The starting design was an antibody Fv set against a bacterial nucleotidyltransferase, with its heavy chain resting along a target helix and its light chain reaching the neighbouring strand and loop. All structures and effects on binding described here came from computational prediction, not laboratory measurement.

Target sequence: MERIPVDRLVEICRAHGTKSVALFGSVVRGDAGPDSDIDVLVEFGRPVGLLALVRLERELSEAMGRDVDLLTSDAISPHLRDEILRSRQVVYEATG

Starting design: VH: DVQLQESGPGLVKPSQSLSLTCSVTGYSITRDFLWNWIRQFPGNKLEWMGYIFEDDTTRYNPSLKNRVSITRDTSKNQFFLKLNSVTAEDTARYYCTRLDDSSSYWGQGTLVTVSA VL: DIVMTQSQKFMSTSVGDRVSITCKASQNINTNLAWYQQKPGQSPKLLIYSASNRATGVPDRFTGSGSGTDFTLTINNMKSEDLADYFCQQLSQKESTFGAGTKLELK

Co-folded model of the target and the binder:
């Protein structure tokens, strides 16, 4: 995992009611550039709407100093789901 | 009470740009909500075009990707739609809206016709 | 892109009826679905958010149900003021799409 302040990312996600947080994509594979998006997969403890998702994404992007692409597991294309779930690095999980 | 009102030219020639203004009263557009453009075609189909959020973050419908931009002027409490390279298929009633998760506010809509 | 399908474009109904309007998503959207009412010459009005919650001021004869891909808006004790177009909207994953609408008409 390159220089992502994971503790800060998890802190922000937990403040928004997430029950799990994972990283995936180029950041996990090690082929990310300094301007690459940070791909983040979250699950919330309760259903959330579009505004709540956009707020969390903006707050994460501001804190990380680069764009965060925030997804929930239900929004992953079924075509890519297995690959993302296999390759992801879970950084927080509430039931733990 | 929050009110939104669309304004702009009702007739635009093909290949030109469509530009609309949403004037907002009763709430500052600098506060935490999604400020959207949504259009309704003849036949009543609705299409979300995009939104602008705080810090000028935007997101657009991928089907419109290179043609649409949304900007704002916080000093006038207004946000704007620009749609480039219009065709007759862009003829629609254009609405500006404020979305939150439990309510929505819509303008009255403004009809834009694209015709030679 | 998530396609929202409202299979009935028109429904004939009578005052006092129970009416059910359906909406199907092309993939799982959990409960990220809203229902709108639009009367002639008016802007859409939010009725139901998060699949089953009534927006402020919406009469309790309107109920929403469903999750995943299959959703229903039910109007109990239909009133003449409920004659309108009804649209579903998905709000999953930072973009939005609408169903094509269902028009309620009086028999």
């Amino acid at each position: 995992m390159e220089r992502i302040p994971v503790d800060r990312l998890v802190e922000i996600c937990r403040a928004h009611g997430t029950k799990s947080v994972a990283l995936f994509g180029s950041v996990v594979r090690g082929d990310a550039g300094p301007d690459s998006d940070i791909d983040v997969l979250v699950e919330f403890g309760r259903p959330v709407g579009l505004l709540a998702l956009v707020r969390l994404e903006r707050e994460l992007s501001e804190a990380m100093g680069r764009d965060v692409d925030l997804l929930t597991s239900d929004a992953i294309s079924p075509h890519l789901r297995d690959e993302i779930l296999r390759s992801r690095q879970v950084v927080y999980e509430a039931t733990g | 009470d929050v009110q939104l009102q669309e304004s702009g030219p009702g007739l635009v020639k093909p290949s030109q740009s469509l530009s609309l203004t949403c004037s907002v009263t009763g709430y500052s557009i600098t506060r935490d909500f999604l400020w959207n453009w949504i259009r309704q075609f003849p036949g009543n189909k609705l299409e979300w075009m995009g939104y602008i959020f705080e810090d000028d973050t935007t997101r657009y419908n991928p089907s419109l990707k290179n043609r649409v931009s949304i900007t704002r002027d916080t000093s006038k409490n207004q946000f704007f739609l620009k749609l480039n390279s219009v065709t007759a298929e862009d003829t629609a009633r254009y609405y500006c809206t404020r979305l939150d998760d439990s309510s929505s506010y819509w303008g009255q809509g403004t009809l834009v016709t694209v015709s030679a | 892109d998530i396609v929202m399908t409202q299979s009935q474009k028109f429904m004939s109904t009578s005052v006092g009826d129970r009416v059910s309007i359906t909406c199907k998503a092309s993939q799982n959207i959990n409960t990220n679905l809203a229902w709108y009412q639009q009367k002639p010459g008016q802007s859409p009005k939010l009725l139901i958010y998060s699949a089953s919650n009534r927006a402020t001021g919406v009469p309790d004869r309107f109920t929403g149900s469903g999750s995943g891909t299959d959703f229903t808006l039910t109007i109990n004790n239909m009133k003449s003021e409920d004659l309108a177009d009804y649209f579903c909207q998905q709000l999953s994953q930072k973009e939005s799409t609408f169903g094509a609408g269902t028009k309620l008409e009086l028999k």

Residues are numbered sequentially along each chain, not by an antibody scheme. Heavy F33, L34, Y51 and F53 covered a hydrophobic patch formed by target L50, L51 and V54, with light L91 also touching L50. Around it, heavy D32, E54 and R59 formed salt bridges with target R55, R58 and E57, respectively. Each variant was built on, and compared with, the best design so far, called the baseline.

The first variant, heavy D101E, lengthened a CDR-H3 aspartate that lay against target G49 and hydrogen-bonded to the backbone of L50 and L51. When introduced into this binder, it had little predicted effect on binding, and the baseline stayed. The glutamate held no steady contact, and light K94 lost its links to target E57 and L70. Those losses left the unchanged outcome unexplained.

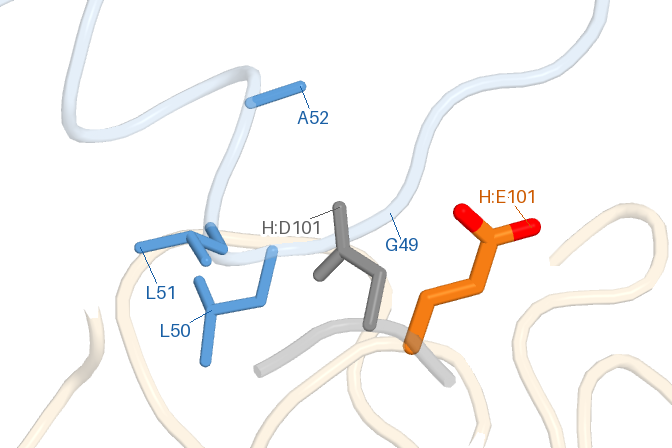
Heavy D101E beside target G49, L50, L51 and A52, with the old side chain gray, the new one orange and target residues blue. In every panel, a dashed line is a polar contact in that particular model; the text counts only contacts that most of the models share.

Heavy Y51V replaced a CDR-H2 tyrosine resting on target V54. It rendered the binder less potent in the prediction and was dropped. No reliable bound arrangement emerged. Valine is also hydrophobic, but was probably too short to fill the ring's place.

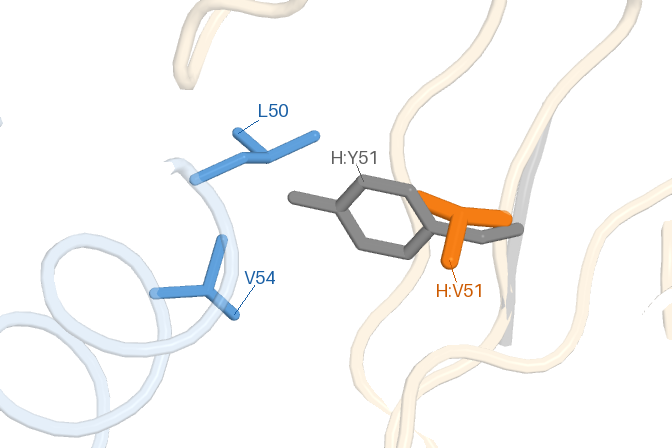
Heavy Y51V, overlaid on the earlier pose, near target L50 and V54.

Heavy Y51L + light N28L put leucine in place of that tyrosine and of a CDR-L1 asparagine that grazed target D74. The binder bearing both was predicted to engage the target less tightly than the baseline, and its placement was uncertain. The pair was discarded. Loss of the ring could again account for this, though neither substitution was tested alone.

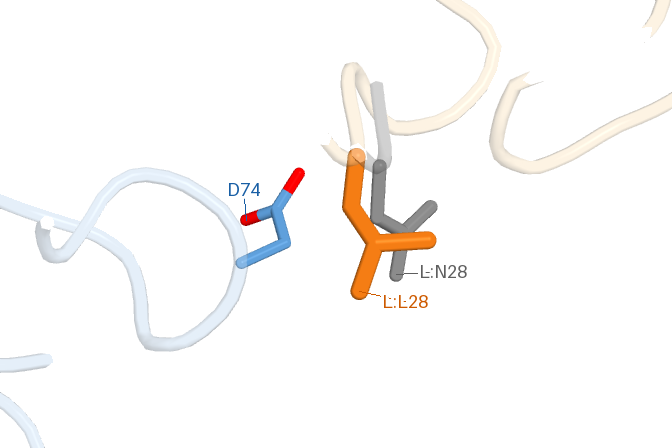
Light N28L, overlaid on the earlier pose, near target D74.

Heavy L34Y enlarged a CDR-H1 leucine nestled against target L50, L51 and V54. With it in place, the modelled binder bound worse, and leucine was retained. The model could not settle on a complex, perhaps because a rigid ring fitted poorly in the middle of the patch.

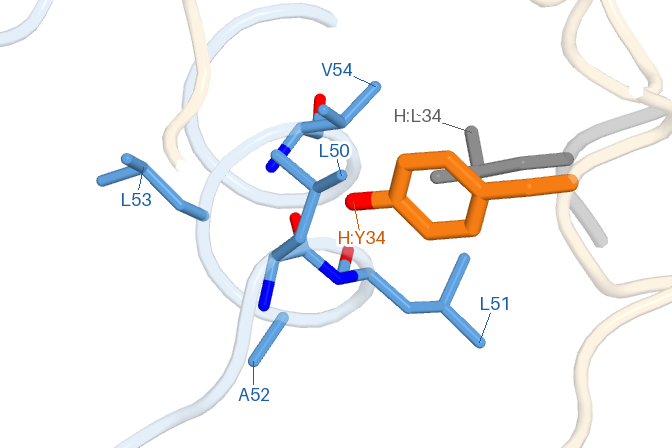
Heavy L34Y, overlaid on the earlier pose, beside target residues L50 to V54.

Heavy D101V + light K94L altered the aspartate at the start of the target helix and a CDR-L3 lysine. That lysine had touched target L53, formed salt bridges with E57 and D69, and hydrogen-bonded to the L70 backbone. In the presence of both, predicted binding was greatly diminished, and neither was kept. No dependable pose was found. Hydrophobic side chains cannot supply those polar bonds, although the blame could not be divided between them.

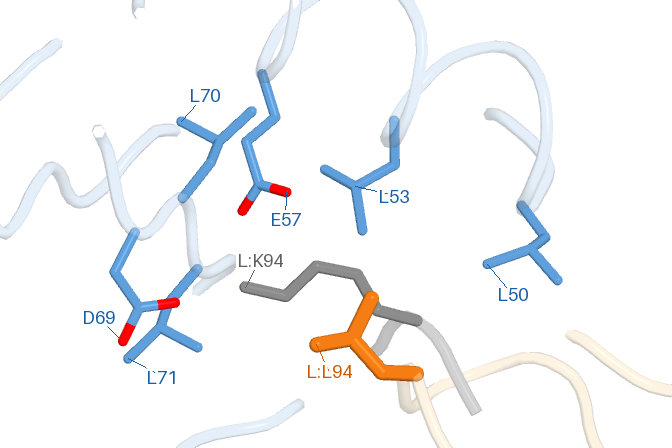
Light K94L, overlaid on the earlier pose, near target L53, E57, D69 and L70.

Heavy D101L changed only the aspartate that bonded to the target L50 and L51 backbone. Its computed effect was unfavorable, so it was set aside. The binder's position became uncertain. The first turn of a helix exposes backbone NH groups that suit a negative charge, which may explain why glutamate was tolerated and leucine was not.

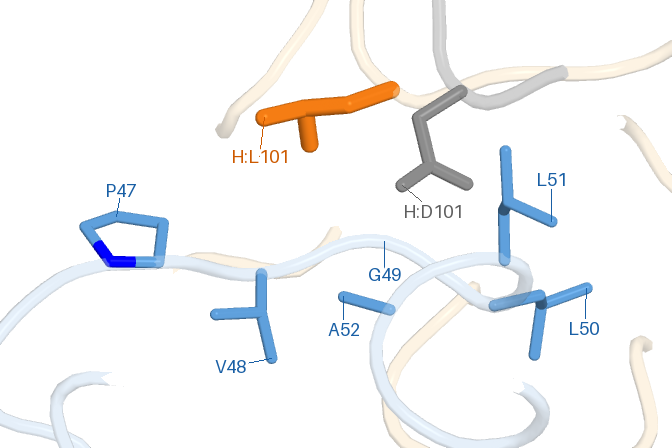
Heavy D101L beside target residues P47 to A52.

Heavy L34F offered target L50, L51 and V54 a ring without tyrosine's hydroxyl in place of the leucine they had touched. Introducing it impaired predicted binding, and it was rejected. Again the docking was unreliable, suggesting that ring size or shape, and not just the hydroxyl, was the difficulty.

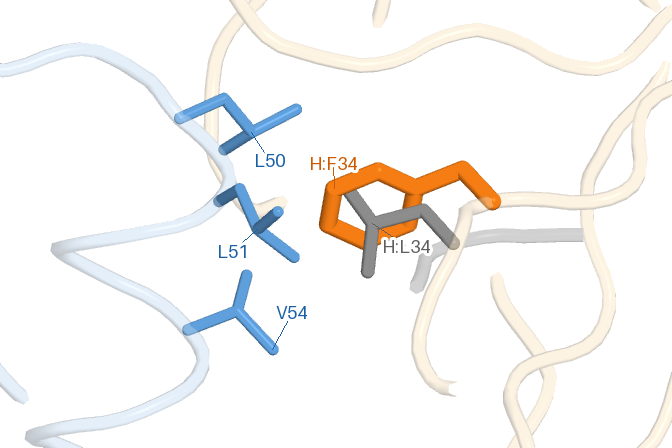
Heavy L34F with target L50, L51 and V54.

Heavy L34Q exchanged the same patch-contacting leucine for a polar residue of similar size. It rendered the modelled binder far less potent and was not kept. No trustworthy complex resulted, and burying an amide among hydrophobic side chains was probably costly. Together, the variants here suggested a need for both leucine's shape and its nonpolar character.

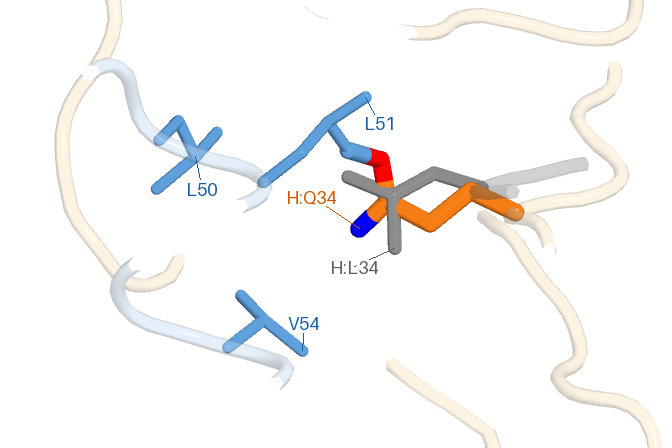
Heavy L34Q with target L50, L51 and V54.

Heavy T57S removed a methyl group from a CDR-H2 threonine that had no stable target contact. The binder bearing it was predicted to engage the target more tightly and became the baseline. The serine lay against target R58 and hydrogen-bonded to it. The smaller side chain may have let the hydroxyl approach the arginine more easily.

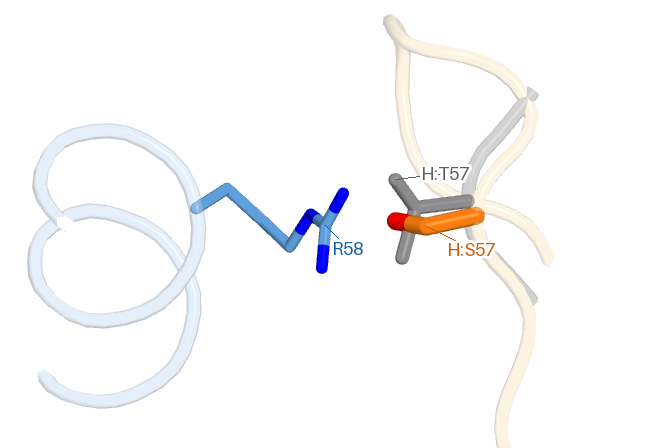
Heavy T57S next to target R58.

Heavy L99F enlarged a CDR-H3 leucine with no lasting hold on the target. With it in place, predicted binding was about the same, and it was not adopted. The phenylalanine made no lasting contact either, so the extra hydrophobic surface apparently went unused.

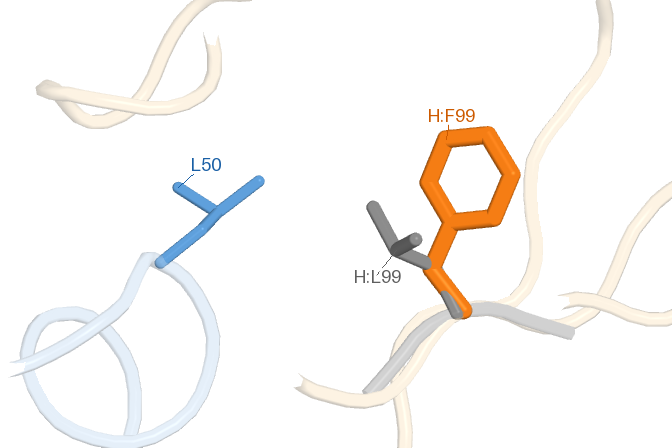
Heavy L99F near target L50.

Heavy D32S shortened and neutralized a CDR-H1 aspartate that lay against target R55 in a salt bridge. In its presence, computed binding appeared essentially unaffected, and the aspartate stayed. The serine hydrogen-bonded to R55 through both its side chain and its backbone, which may have made up for the lost charge pairing.

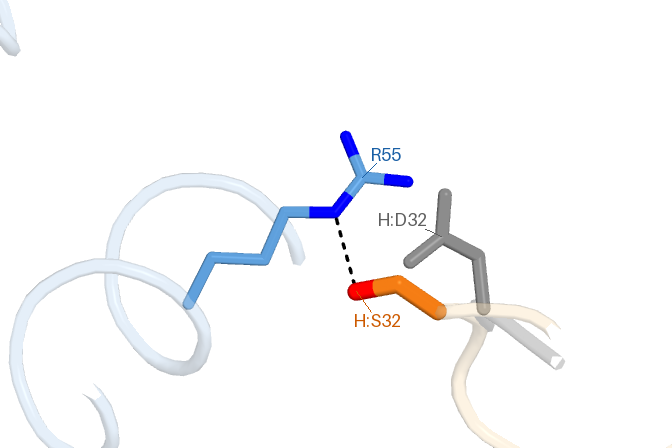
Heavy D32S next to target R55.

Heavy F53Y + light S92A added a hydroxyl to a CDR-H2 ring lying on target V54, R55 and R58, and removed one from a CDR-L3 serine with no steady contact. The predicted effect was strongly favorable, and both entered the baseline. The tyrosine kept the ring's contacts, while the alanine settled against target D74. Elsewhere, heavy D32 reached target L51, heavy R59 gained a salt bridge with target D69, and light Q27 hydrogen-bonded to the target I76 backbone. These scattered gains suggested a better seating of the whole Fv, which could not be credited to either substitution alone.

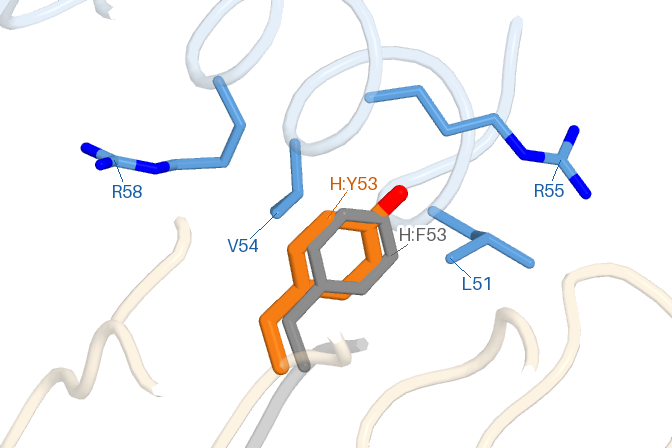
Heavy F53Y with target L51, V54, R55 and R58.

Light N28R placed a positive charge where asparagine only brushed target D74. Its introduction left predicted binding about level, and the baseline stood. The arginine likewise only brushed D74. A nearby opposite charge seemingly offered little without a salt bridge forming.

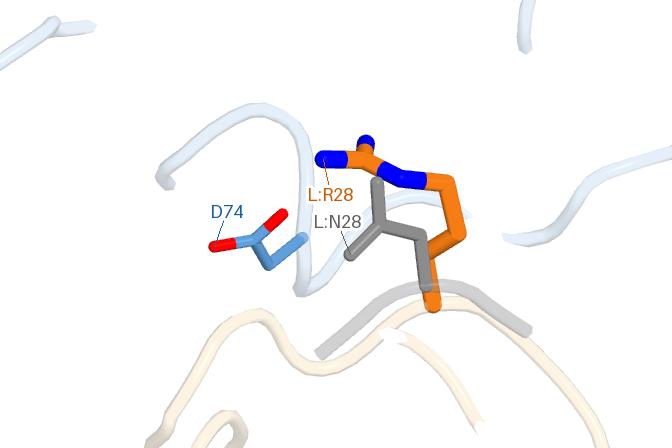
Light N28R near target D74.

Heavy L99W + D100Y put large rings into CDR-H3, where the leucine had skimmed target L50 and L51 and the aspartate had skimmed L51. The pair rendered the binder less potent in the model and was dropped. The tryptophan did press on target L50 and the tyrosine on L51, but heavy D32 and F33 lost contact with target L51, and heavy D101 with target G49. The rings seemed to displace existing contacts in making their own.

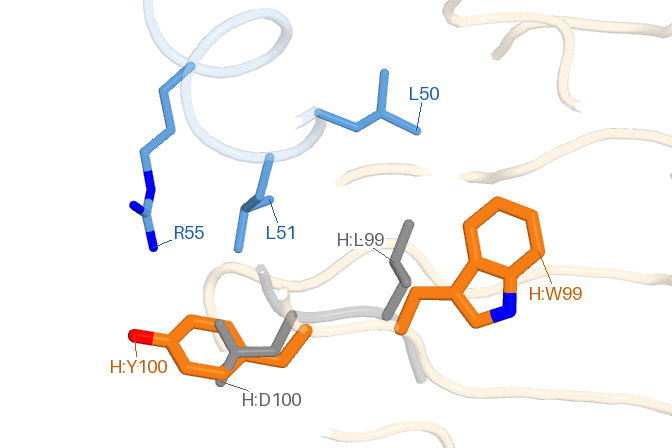
Heavy L99W + D100Y near target L50, L51 and R55.

Heavy E54K reversed the charge of a CDR-H2 glutamate that had paired with target R58 at the start but held no steady contact in the current baseline. The binder bearing it was predicted to engage the target more tightly, and it was carried forward. The lysine had no steady contact either. Heavy D101 gained a hydrogen bond to the target A52 backbone, while heavy D32 lost its touch on target L51. The benefit was presumably indirect, perhaps from easing repulsion within an acidic loop, but the contacts did not establish a cause.

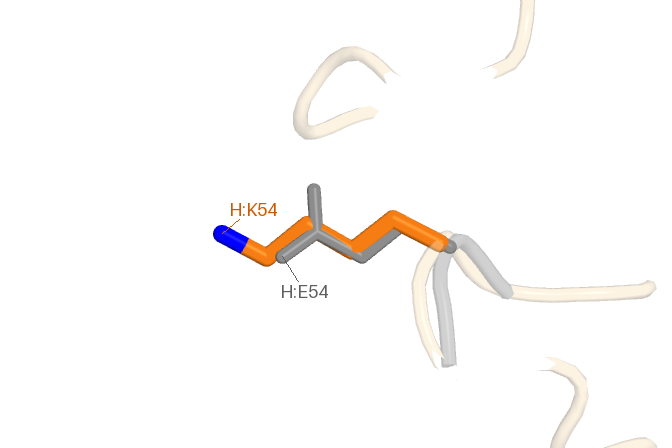
Heavy E54K, with no target residue close enough to be drawn.

Heavy D56G + L99M changed a CDR-H2 aspartate without steady contact and the leucine skimming target L50 and L51. With both in place, the modelled binder bound much as before, and neither was adopted. The glycine gained no contact, the methionine only grazed target L51, and heavy D55 stopped resting on target R58. Both positions appeared peripheral, though opposing effects could have cancelled.

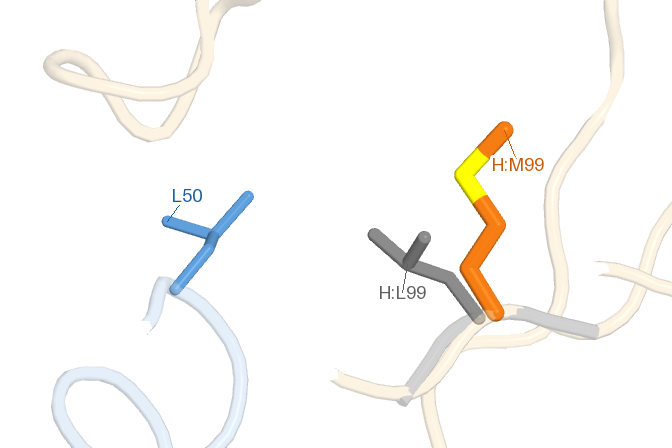
Heavy L99M near target L50.

Heavy D101E was then tried on the updated baseline, where the aspartate touched target G49 and L51 and hydrogen-bonded to the backbone of L50, L51 and A52. In its presence, predicted binding appeared little changed, so aspartate remained. The glutamate kept only the contact with L51, while heavy Y53 picked up contact with target R55. Tolerance of the lost hydrogen bonds again suggested that charge mattered more here than exact geometry.

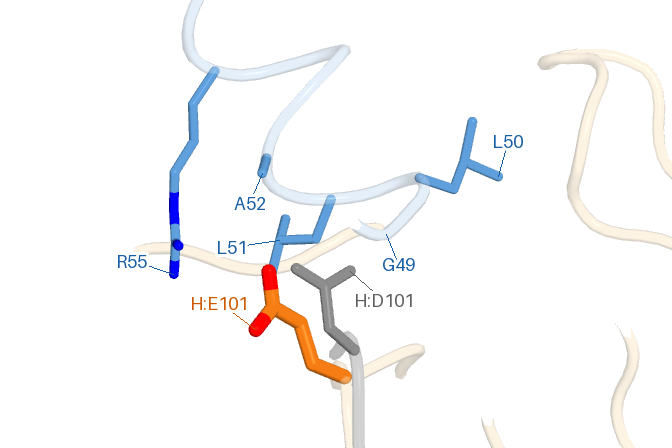
Heavy D101E with target G49, L50, L51, A52 and R55.

Heavy R59Y replaced a CDR-H2 arginine that formed salt bridges with target E57 and D69. The computed effect was unfavorable, and arginine was kept. The tyrosine found no stable partner, and heavy D101 lost its bonds to the target L50 and L51 backbone and its contact with L51. Removing the positive charge probably loosened the fit well beyond the acidic site itself.

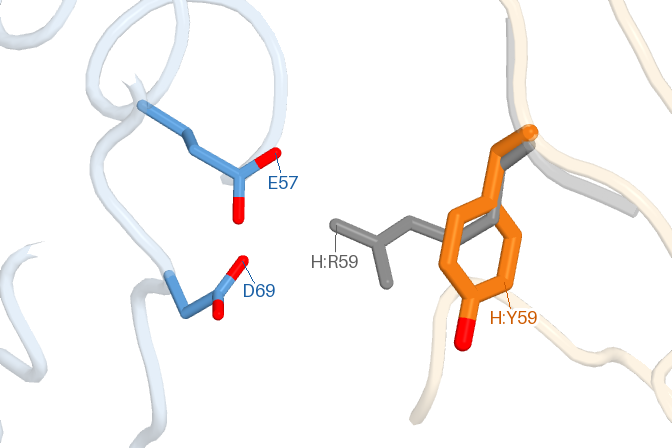
Heavy R59Y near target E57 and D69.

The best design overall carried heavy F53Y + E54K + T57S and light S92A. It was predicted to bind far better than the starting design, with a confidently modelled interface.

Final design: VH: DVQLQESGPGLVKPSQSLSLTCSVTGYSITRDFLWNWIRQFPGNKLEWMGYIYKDDSTRYNPSLKNRVSITRDTSKNQFFLKLNSVTAEDTARYYCTRLDDSSSYWGQGTLVTVSA VL: DIVMTQSQKFMSTSVGDRVSITCKASQNINTNLAWYQQKPGQSPKLLIYSASNRATGVPDRFTGSGSGTDFTLTINNMKSEDLADYFCQQLAQKESTFGAGTKLELK

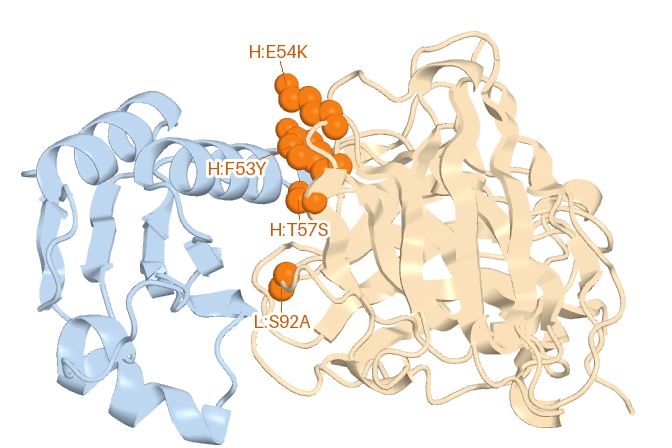
The whole final complex, with the target pale blue, the binder pale orange and side chains that differ from the start as orange spheres.

For this target, the predictions favored a closely fitted hydrophobic center with charged and polar partners around it. Target L50, L51 and V54 were best covered by leucine at heavy 34 and aromatic rings at heavy 51 and 53, supported by light L91. The start of the target helix favored an acidic residue at heavy 101. Target E57 and D69 favored positive partners, heavy R59 and light K94, though only the arginine was tested alone. Target R58 suited a small hydroxyl residue at heavy 57 alongside heavy D55, while target R55 accepted aspartate or serine at heavy 32. Light Q27, A92 and Q93 held the target's D74 to P78 stretch, with the alanine supported only in combination with heavy Y53. Lysine at heavy 54 was favored despite making no steady contact.

The predictions argued against rings or a polar amide at heavy 34, smaller aliphatic residues at heavy 51, hydrophobic replacements at heavy 101, loss of the charge at heavy 59, and paired bulky rings at heavy 99 and 100. The computed gains came from small or peripheral substitutions that preserved the hydrophobic center and its charged anchors.